# Reshaping an antibody Fv against a helical face of SdhE

The surface this Fv covers on the FAD assembly factor SdhE, from an unclassified Leptolyngbya, is mostly helical, with a tryptophan and leucine patch beside a run of aspartates. Everything said here about structures and binding comes from computational prediction, not from laboratory measurement.

Target: MVTLELELHRWLTTVLRNNPTKVDIDDCLDLLGKLSQSEKQAFWIWLTQHDPNLKQWLTQQGQQRRAA

Starting Fv: VH: QVQLKESGPGLVAPSQSLSITCTVSGFNLAGVHMHWVRQPPGKGLEWLGMIWPSGSTGYNSALKSRLSISKDNSKSQVFLKMNSLQTDDTAMYYCARSLGVNKRFELLRVYWGQGTLVTVSA VL: DIVMTQSHKFMSTSVGDRVSITCKASQDVENYLAWYQQKPGQSPKLLIYSASSRATGVPDRFTGSGSGTDFTFTISSVQAEDLAVYYCQQSYNGPITFGGGTKLELK

Predicted complex (target, then binder):
């Protein structure tokens, strides 16, 4: 099925592959933050299997934003 | 810095078509929802339609037969076309951006353009 | 379509007062409800999204509450710069629809 995970992955890669601005990165992080707990879990499980490098990168960006 | 700017014709005769361009900067157009909203002078806001990151569109049901929304991500432009204009289509026309990831319209991180006035007069 | 009703077109207030503006949806919109502020000659500004979440940079005096069909926007202590028209908006289903607006005026 066309799933939330697939749509979100397409969105993230479309934005992040085109020289993202700080606004783009903040948009991505805020969007992920609006997901329900169950949606986050499903997405992170899916992402670990299909694009672990993107998962790692997003984790780092979230940590950096919280530290700032 | 997020910027959105509408550019339209100003004055249009009845029965003609309206074309407005929204030019954006400071973010990647490909990743956001883009909306068109109008406001007749002294009146309230009316949502016209939107375009998703995928290029899919949705429209105000009362106006759907007259509306077309498209975009060109490489130019950072969103387009509104409205056919068969009448005088009651006179309004300020705005573009706006938002985010969302599900079938519901989640209005997160919303920014509006300044608007462009379109007057429909004989 | 989902009709959004703001029962008061105008509300008079004084600086320092607490003001509440209501919005009713014609069907359940869960928490997909936003509040916008619009000052004369300006485009609308998002204040509240998801019924109760303040947008970035929005002062604490602005709050939103409610879910389902009945929503309230509150200014805890009105400032002169808060004089504007306030709109609710549902984003539960397309077409997206706005309330008719409530203009906040000084006495």

Numbering runs sequentially along each chain, without an antibody scheme. Binder residues are marked VH or VL, and unmarked residues belong to the target.

Initially, CDR-H1 lies along W11, V15, T21, V23 and D24. In CDR-H3, VH L99 and VH V101 meet L31, while VH R97 and VH R109 face the aspartates. Each candidate is built from and compared with the parent, meaning the best design so far.

## Candidate 1: VH P53L+V101L+N102G

Where VH P53L+V101L+N102G is made, predicted affinity climbs sharply. VH V101 rests against L8 and L31, whereas the longer leucine spans E7, W11 and L31. VH L53 in CDR-H2 grazes W11 and VH G102 grazes E7, where their predecessors have no stable contact. VH N28 also gains a hydrogen bond to the T14 backbone.

Better coverage of the hydrophobic patch is a plausible cause, though no substitution is tested alone. All three carry forward.

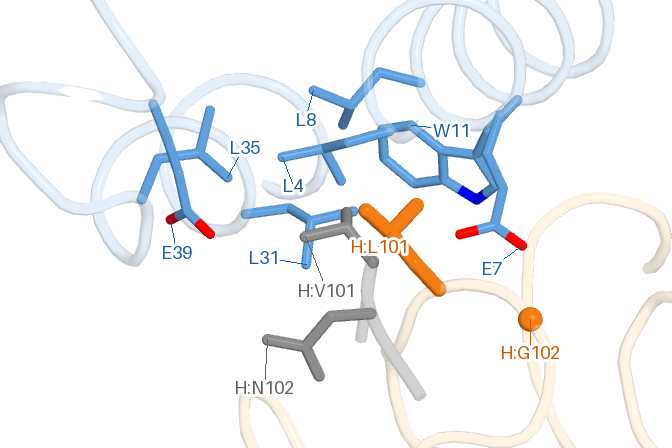
VH V101L+N102G near E7, L8, W11 and L31, with old side chains gray, new ones orange and target residues blue. Throughout, dashed lines are the polar contacts of just the one model drawn; a bond that most other predictions lack is treated as absent in the text.

## Candidate 2: VH E106Y+L107M+L108I

Modelled engagement of the target by the VH E106Y+L107M+L108I variant intensifies. Within CDR-H3, VH Y106 lies against K34, which the glutamate does not steadily contact. VH I108 keeps the leucine's contacts with D30 and K34 but drops L31, and VH 107 stays uninvolved. The VH G102 backbone gains a hydrogen bond to E7.

An aromatic ring suits lysine's long aliphatic stem, which may contribute. This becomes the parent.

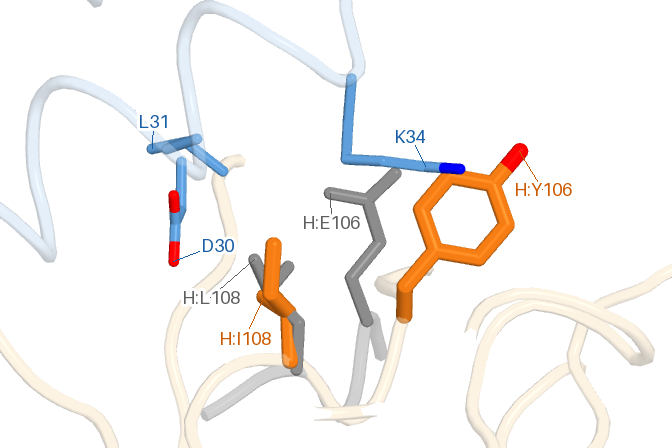
VH E106Y+L108I beside D30, L31 and K34.

## Candidate 3: VH V32R+R109H + VL S53Q

VH V32R+R109H + VL S53Q versus the parent in predicted binding: a large advantage to the parent. VH R109 lies across D26, D27 and D30, forming salt bridges with D27 and D30. Histidine, shorter and mostly neutral, only brushes them. In CDR-L2, VL Q53 loses the serine's hydrogen bond to K34, and the VL S50 and VH Y106 contacts with that lysine go too.

In CDR-H1, VH R32 turns a faint D27 contact into salt bridges with D24 and D27, but apparently cannot compensate.

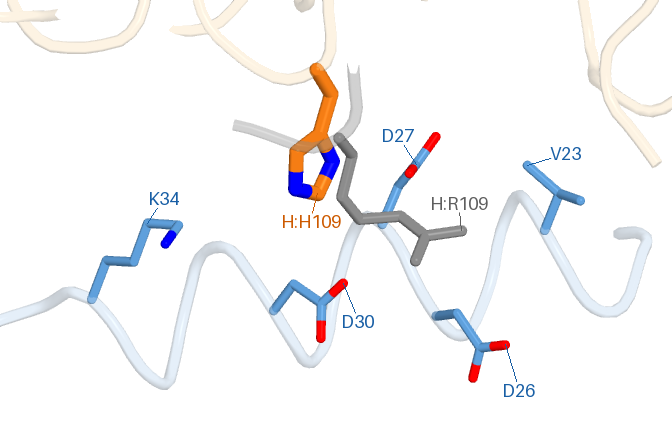
VH R109H beside V23, D26, D27 and D30.

## Candidate 4: VH L101F+R109Q + VL Y49F

Think of VH L101F+R109Q + VL Y49F as a major downgrade to predicted binding. The variant cannot be placed reliably, so its contacts are unknown. Glutamine removes the charge VH R109 offers the aspartates, a likely cost. Extra bulk at VH 101, or losing the hydroxyl of framework VL Y49 beside K34, could also matter.

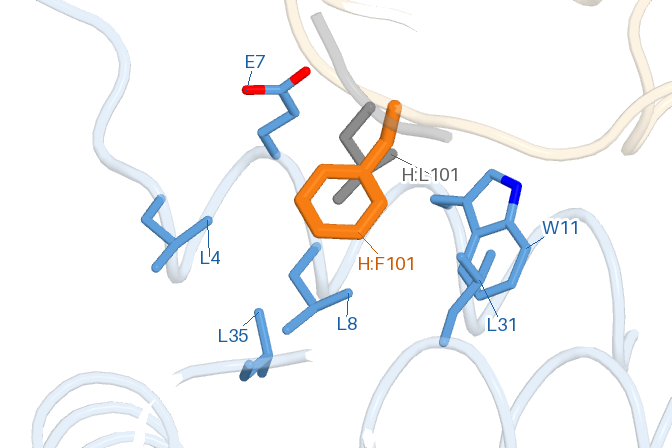
VH L101F with E7, L8, W11 and L31.

## Candidate 5: VL S91Y

In the VL S91Y variant, the computed bond with the target is stronger than in the parent. Neither side chain at this CDR-L3 position steadily touches SdhE. Elsewhere, VH L99 gains packing against W11 and L31, and VH N28 gains a hydrogen bond to the V15 backbone. VH G102 loses its hydrogen bond to E7, while VH Y106 and VL S50 release K34.

The effect looks indirect, perhaps through the tyrosine supporting CDR-H3. The substitution is kept.

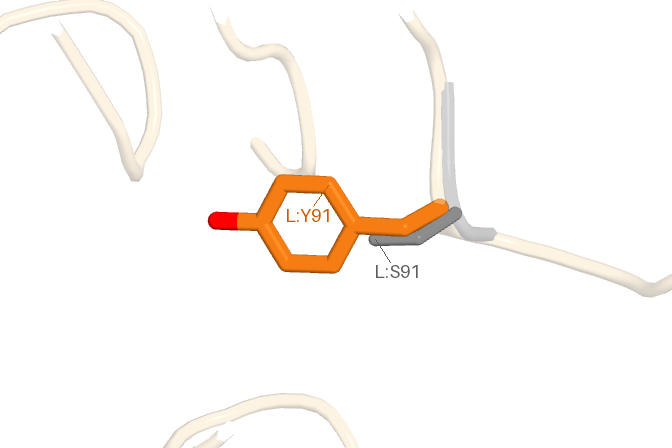
VL S91Y, with the old binder laid onto the new pose and no target residue close enough to draw.

## Candidate 6: VH L99N+R104K+R109Y

With VH L99N+R104K+R109Y in place, expected affinity falls steeply, and no dependable pose emerges. In the parent, VH L99 contacts W11, D27 and L31, and VH R104 forms a salt bridge with E39. Lysine preserves that charge, so the likelier costs are a polar asparagine on the hydrophobic patch and an uncharged tyrosine facing the aspartates.

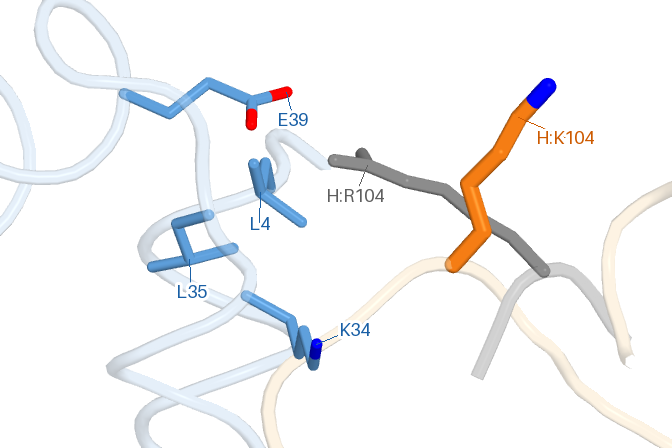
VH R104K laid onto the parent's pose, near K34, L35 and E39.

## Candidate 7: VL E30S

Predicted engagement by the VL E30S variant persists essentially unchanged. Neither glutamate nor serine makes a lasting target contact from this CDR-L1 position, so its charge appears to matter little. The parent stays, keeping the glutamate.

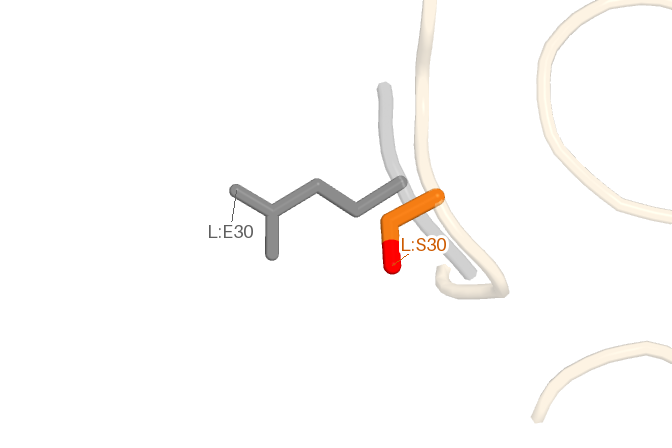
VL E30S, with no target residue near enough to draw.

## Candidate 8: VH F27M+G31W+G100N

VH F27M+G31W+G100N against the parent in modelled binding: the parent, by a wide margin. There, VH F27 skims T21, V23 and D24, the VH G31 backbone hydrogen-bonds to W11, and VH G100 grazes that same tryptophan. The variant has no trustworthy placement. Replacing both glycines may crowd W11 or disfavor the loop shapes around it.

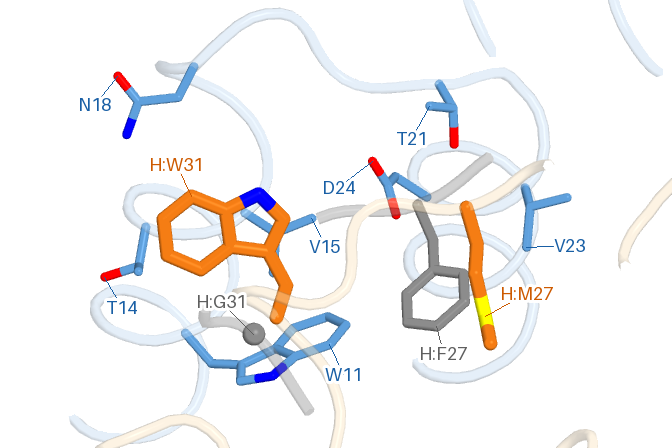
VH F27M+G31W with W11, T14, V15, T21, V23 and D24.

## Candidate 9: VH F27E+L101V+I108Q

Consider VH F27E+L101V+I108Q a large downgrade to computed binding. Without a reliable pose, only the parent offers clues. Valine shortens the VH 101 side chain that reaches E7 and W11, and glutamine replaces the nonpolar VH I108 against D30 and K34. VH E27 would also bring negative charge near D24, possibly repelling it.

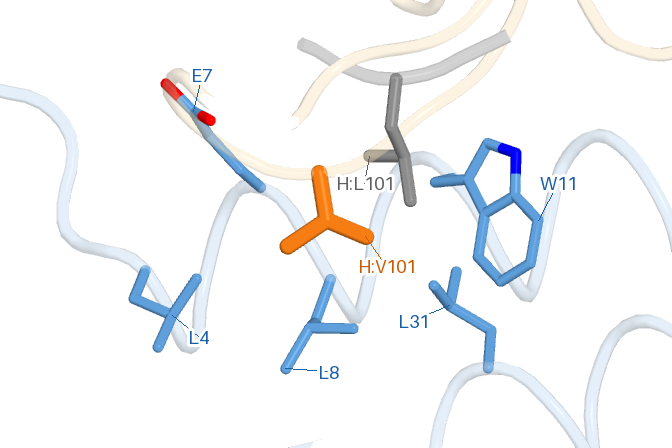
VH L101V with E7, L8, W11 and L31.

## Candidate 10: VH N28R+L101P+R109F

In the VH N28R+L101P+R109F variant, the predicted bond with the target is much weaker than in the parent. Its placement is uncertain, but the substitutions threaten the hydrogen bonds from VH N28 to the T14 and V15 backbone, the packing of VH L101 and the salt bridges of VH R109. Proline may also distort CDR-H3.

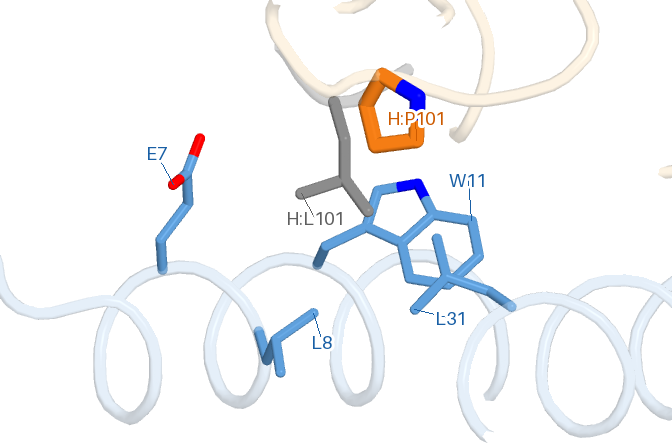
VH L101P laid onto the parent's pose, beside E7, L8, W11 and L31.

## Candidate 11: VH A30V+R97E+L99I

Where VH A30V+R97E+L99I is introduced, modelled affinity drops heavily, leaving no convincing pose. The parent's VH R97 pairs with D27, so glutamate there would probably turn attraction into repulsion. Branching at VH 30, which grazes T14, and reshaping VH 99 against W11 and L31 may add to the cost.

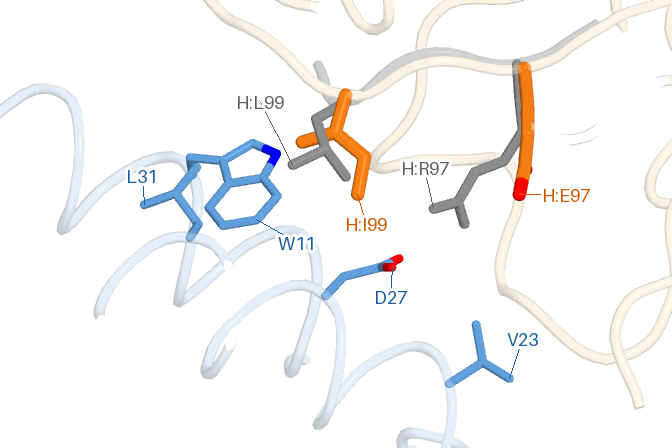
VH R97E+L99I laid onto the parent's pose, with W11, V23, D27 and L31.

## Candidate 12: VH A30L+L99I+G100V

Computed engagement by the VH A30L+L99I+G100V variant wanes sharply. VH L30 rests on N18, whereas alanine brushes T14, and VH N28 switches its hydrogen bonding from the backbone of T14 and V15 to that of N18. VH I99 keeps W11 and D27 but loses L31. VH V100, like glycine, merely grazes W11, while VH L101 loses its hold on that ring.

No charge changes here, which suggests that shape matters beyond simply adding hydrophobic bulk.

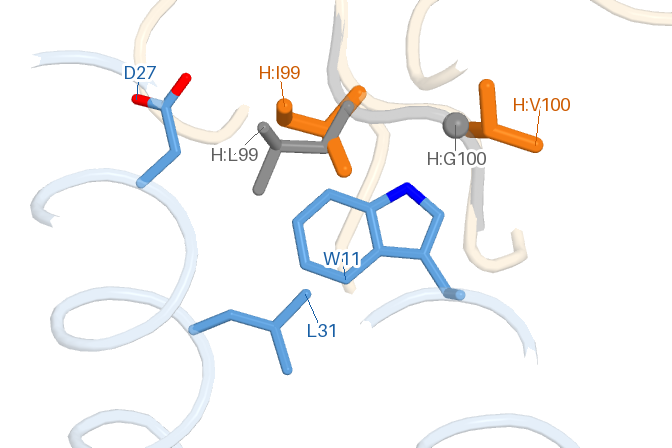
VH L99I+G100V beside W11, D27 and L31.

## Candidate 13: VH G26Y+L99G+G102S

VH G26Y+L99G+G102S versus the parent in expected binding: a strong advantage to the parent. The pose shifts. VH Y26 lacks the glycine's backbone hydrogen bond to T21, VH G99 trades the leucine's packing for a faint touch on L6, and VH S102 leaves E7. VH R109 also stops resting on D26 and D27. Removing the leucine may unseat the binder, though the effects cannot be separated.

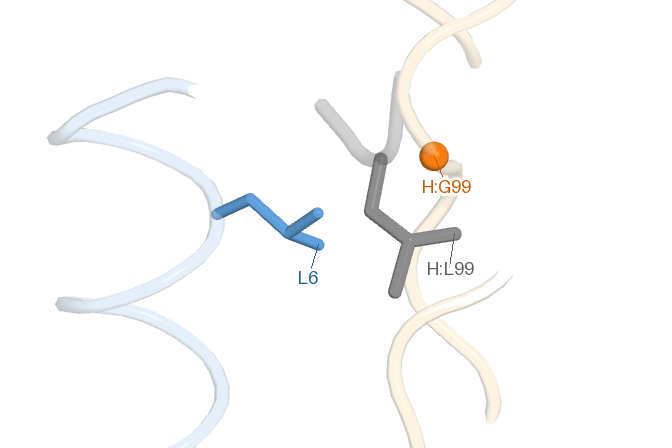
VH L99G near L6, with the old binder laid onto the new pose.

## Candidate 14: VH G102P+R109S+Y111N

Think of VH G102P+R109S+Y111N as a severe downgrade to predicted binding. No credible placement is found. In the parent, VH G102 and VH Y111 only skim E7 and V23 respectively, so losing the VH R109 salt bridges is the most evident suspect. Proline could additionally forbid a backbone conformation that glycine allows.

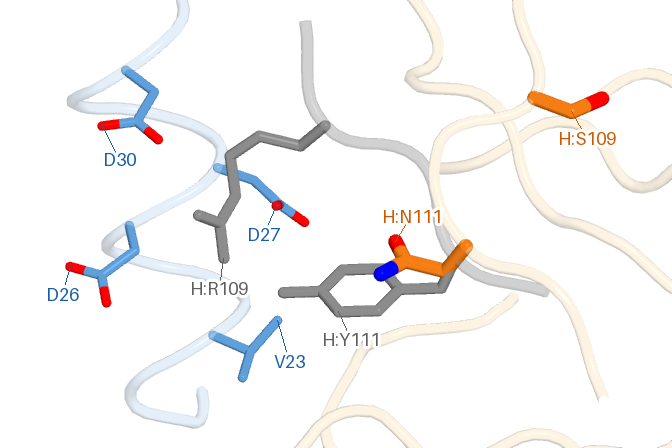
VH R109S+Y111N laid onto the parent's pose, with V23, D26, D27 and D30.

## Candidate 15: VH L53F+L101F+I108V

In the VH L53F+L101F+I108V variant, the modelled bond with the target is weaker than in the parent. VH F101 retains E7, W11 and L31 while adding L4 and L8, and VH F105 picks up K34. However, VH V108 keeps K34 but loses D30, and VH F53 loses a light touch on W11. The contacts alone do not explain why the losses prevail.

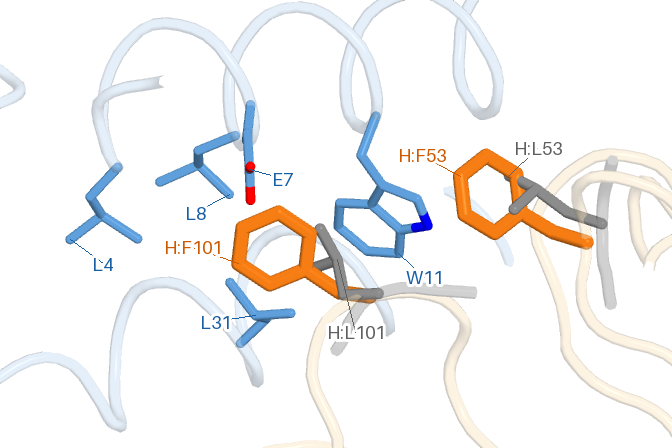
VH L53F+L101F with L4, E7, L8, W11 and L31.

## What this SdhE surface wants

The best design is candidate 5, carrying VH P53L+V101L+N102G+E106Y+L107M+L108I + VL S91Y. It is predicted to bind far better than the starting Fv, with a confidently modelled interface.

Final Fv: VH: QVQLKESGPGLVAPSQSLSITCTVSGFNLAGVHMHWVRQPPGKGLEWLGMIWLSGSTGYNSALKSRLSISKDNSKSQVFLKMNSLQTDDTAMYYCARSLGLGKRFYMIRVYWGQGTLVTVSA VL: DIVMTQSHKFMSTSVGDRVSITCKASQDVENYLAWYQQKPGQSPKLLIYSASSRATGVPDRFTGSGSGTDFTFTISSVQAEDLAVYYCQQYYNGPITFGGGTKLELK

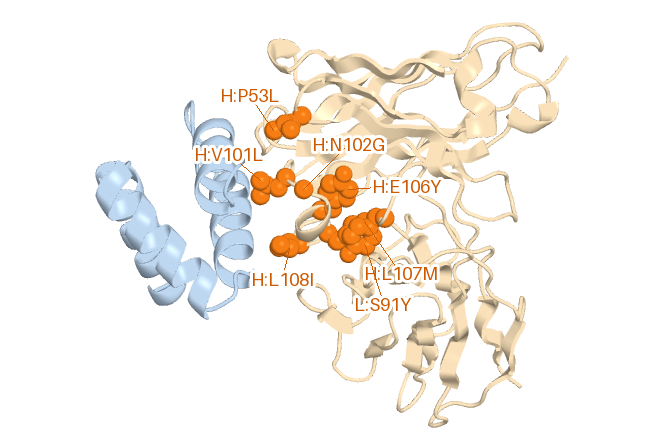
The whole final complex, with the target pale blue, the binder pale orange and side chains that differ from the start as orange spheres.

The predictions favor a CDR-H3 that combines positive charge with well-fitted hydrophobic side chains. Arginines serve the acidic residues: VH R97 at D27, VH R109 at D27 and D30, and VH R104 at E39. Leucines at VH 99 and VH 101 cover W11 and L31, with VH F105 on L31 and L35 and VH I108 on D30 and K34. In CDR-H1, VH G26, VH N28 and VH G31 supply hydrogen bonds, while tyrosine at VL 91 helps without steady target contact.

The predictions disfavor replacing VH R109, placing acids near the aspartates, changing VH L99 or VH L101, and enlarging the glycines beside W11. Each of those changes is tested only alongside others, so treat them as patterns rather than isolated effects.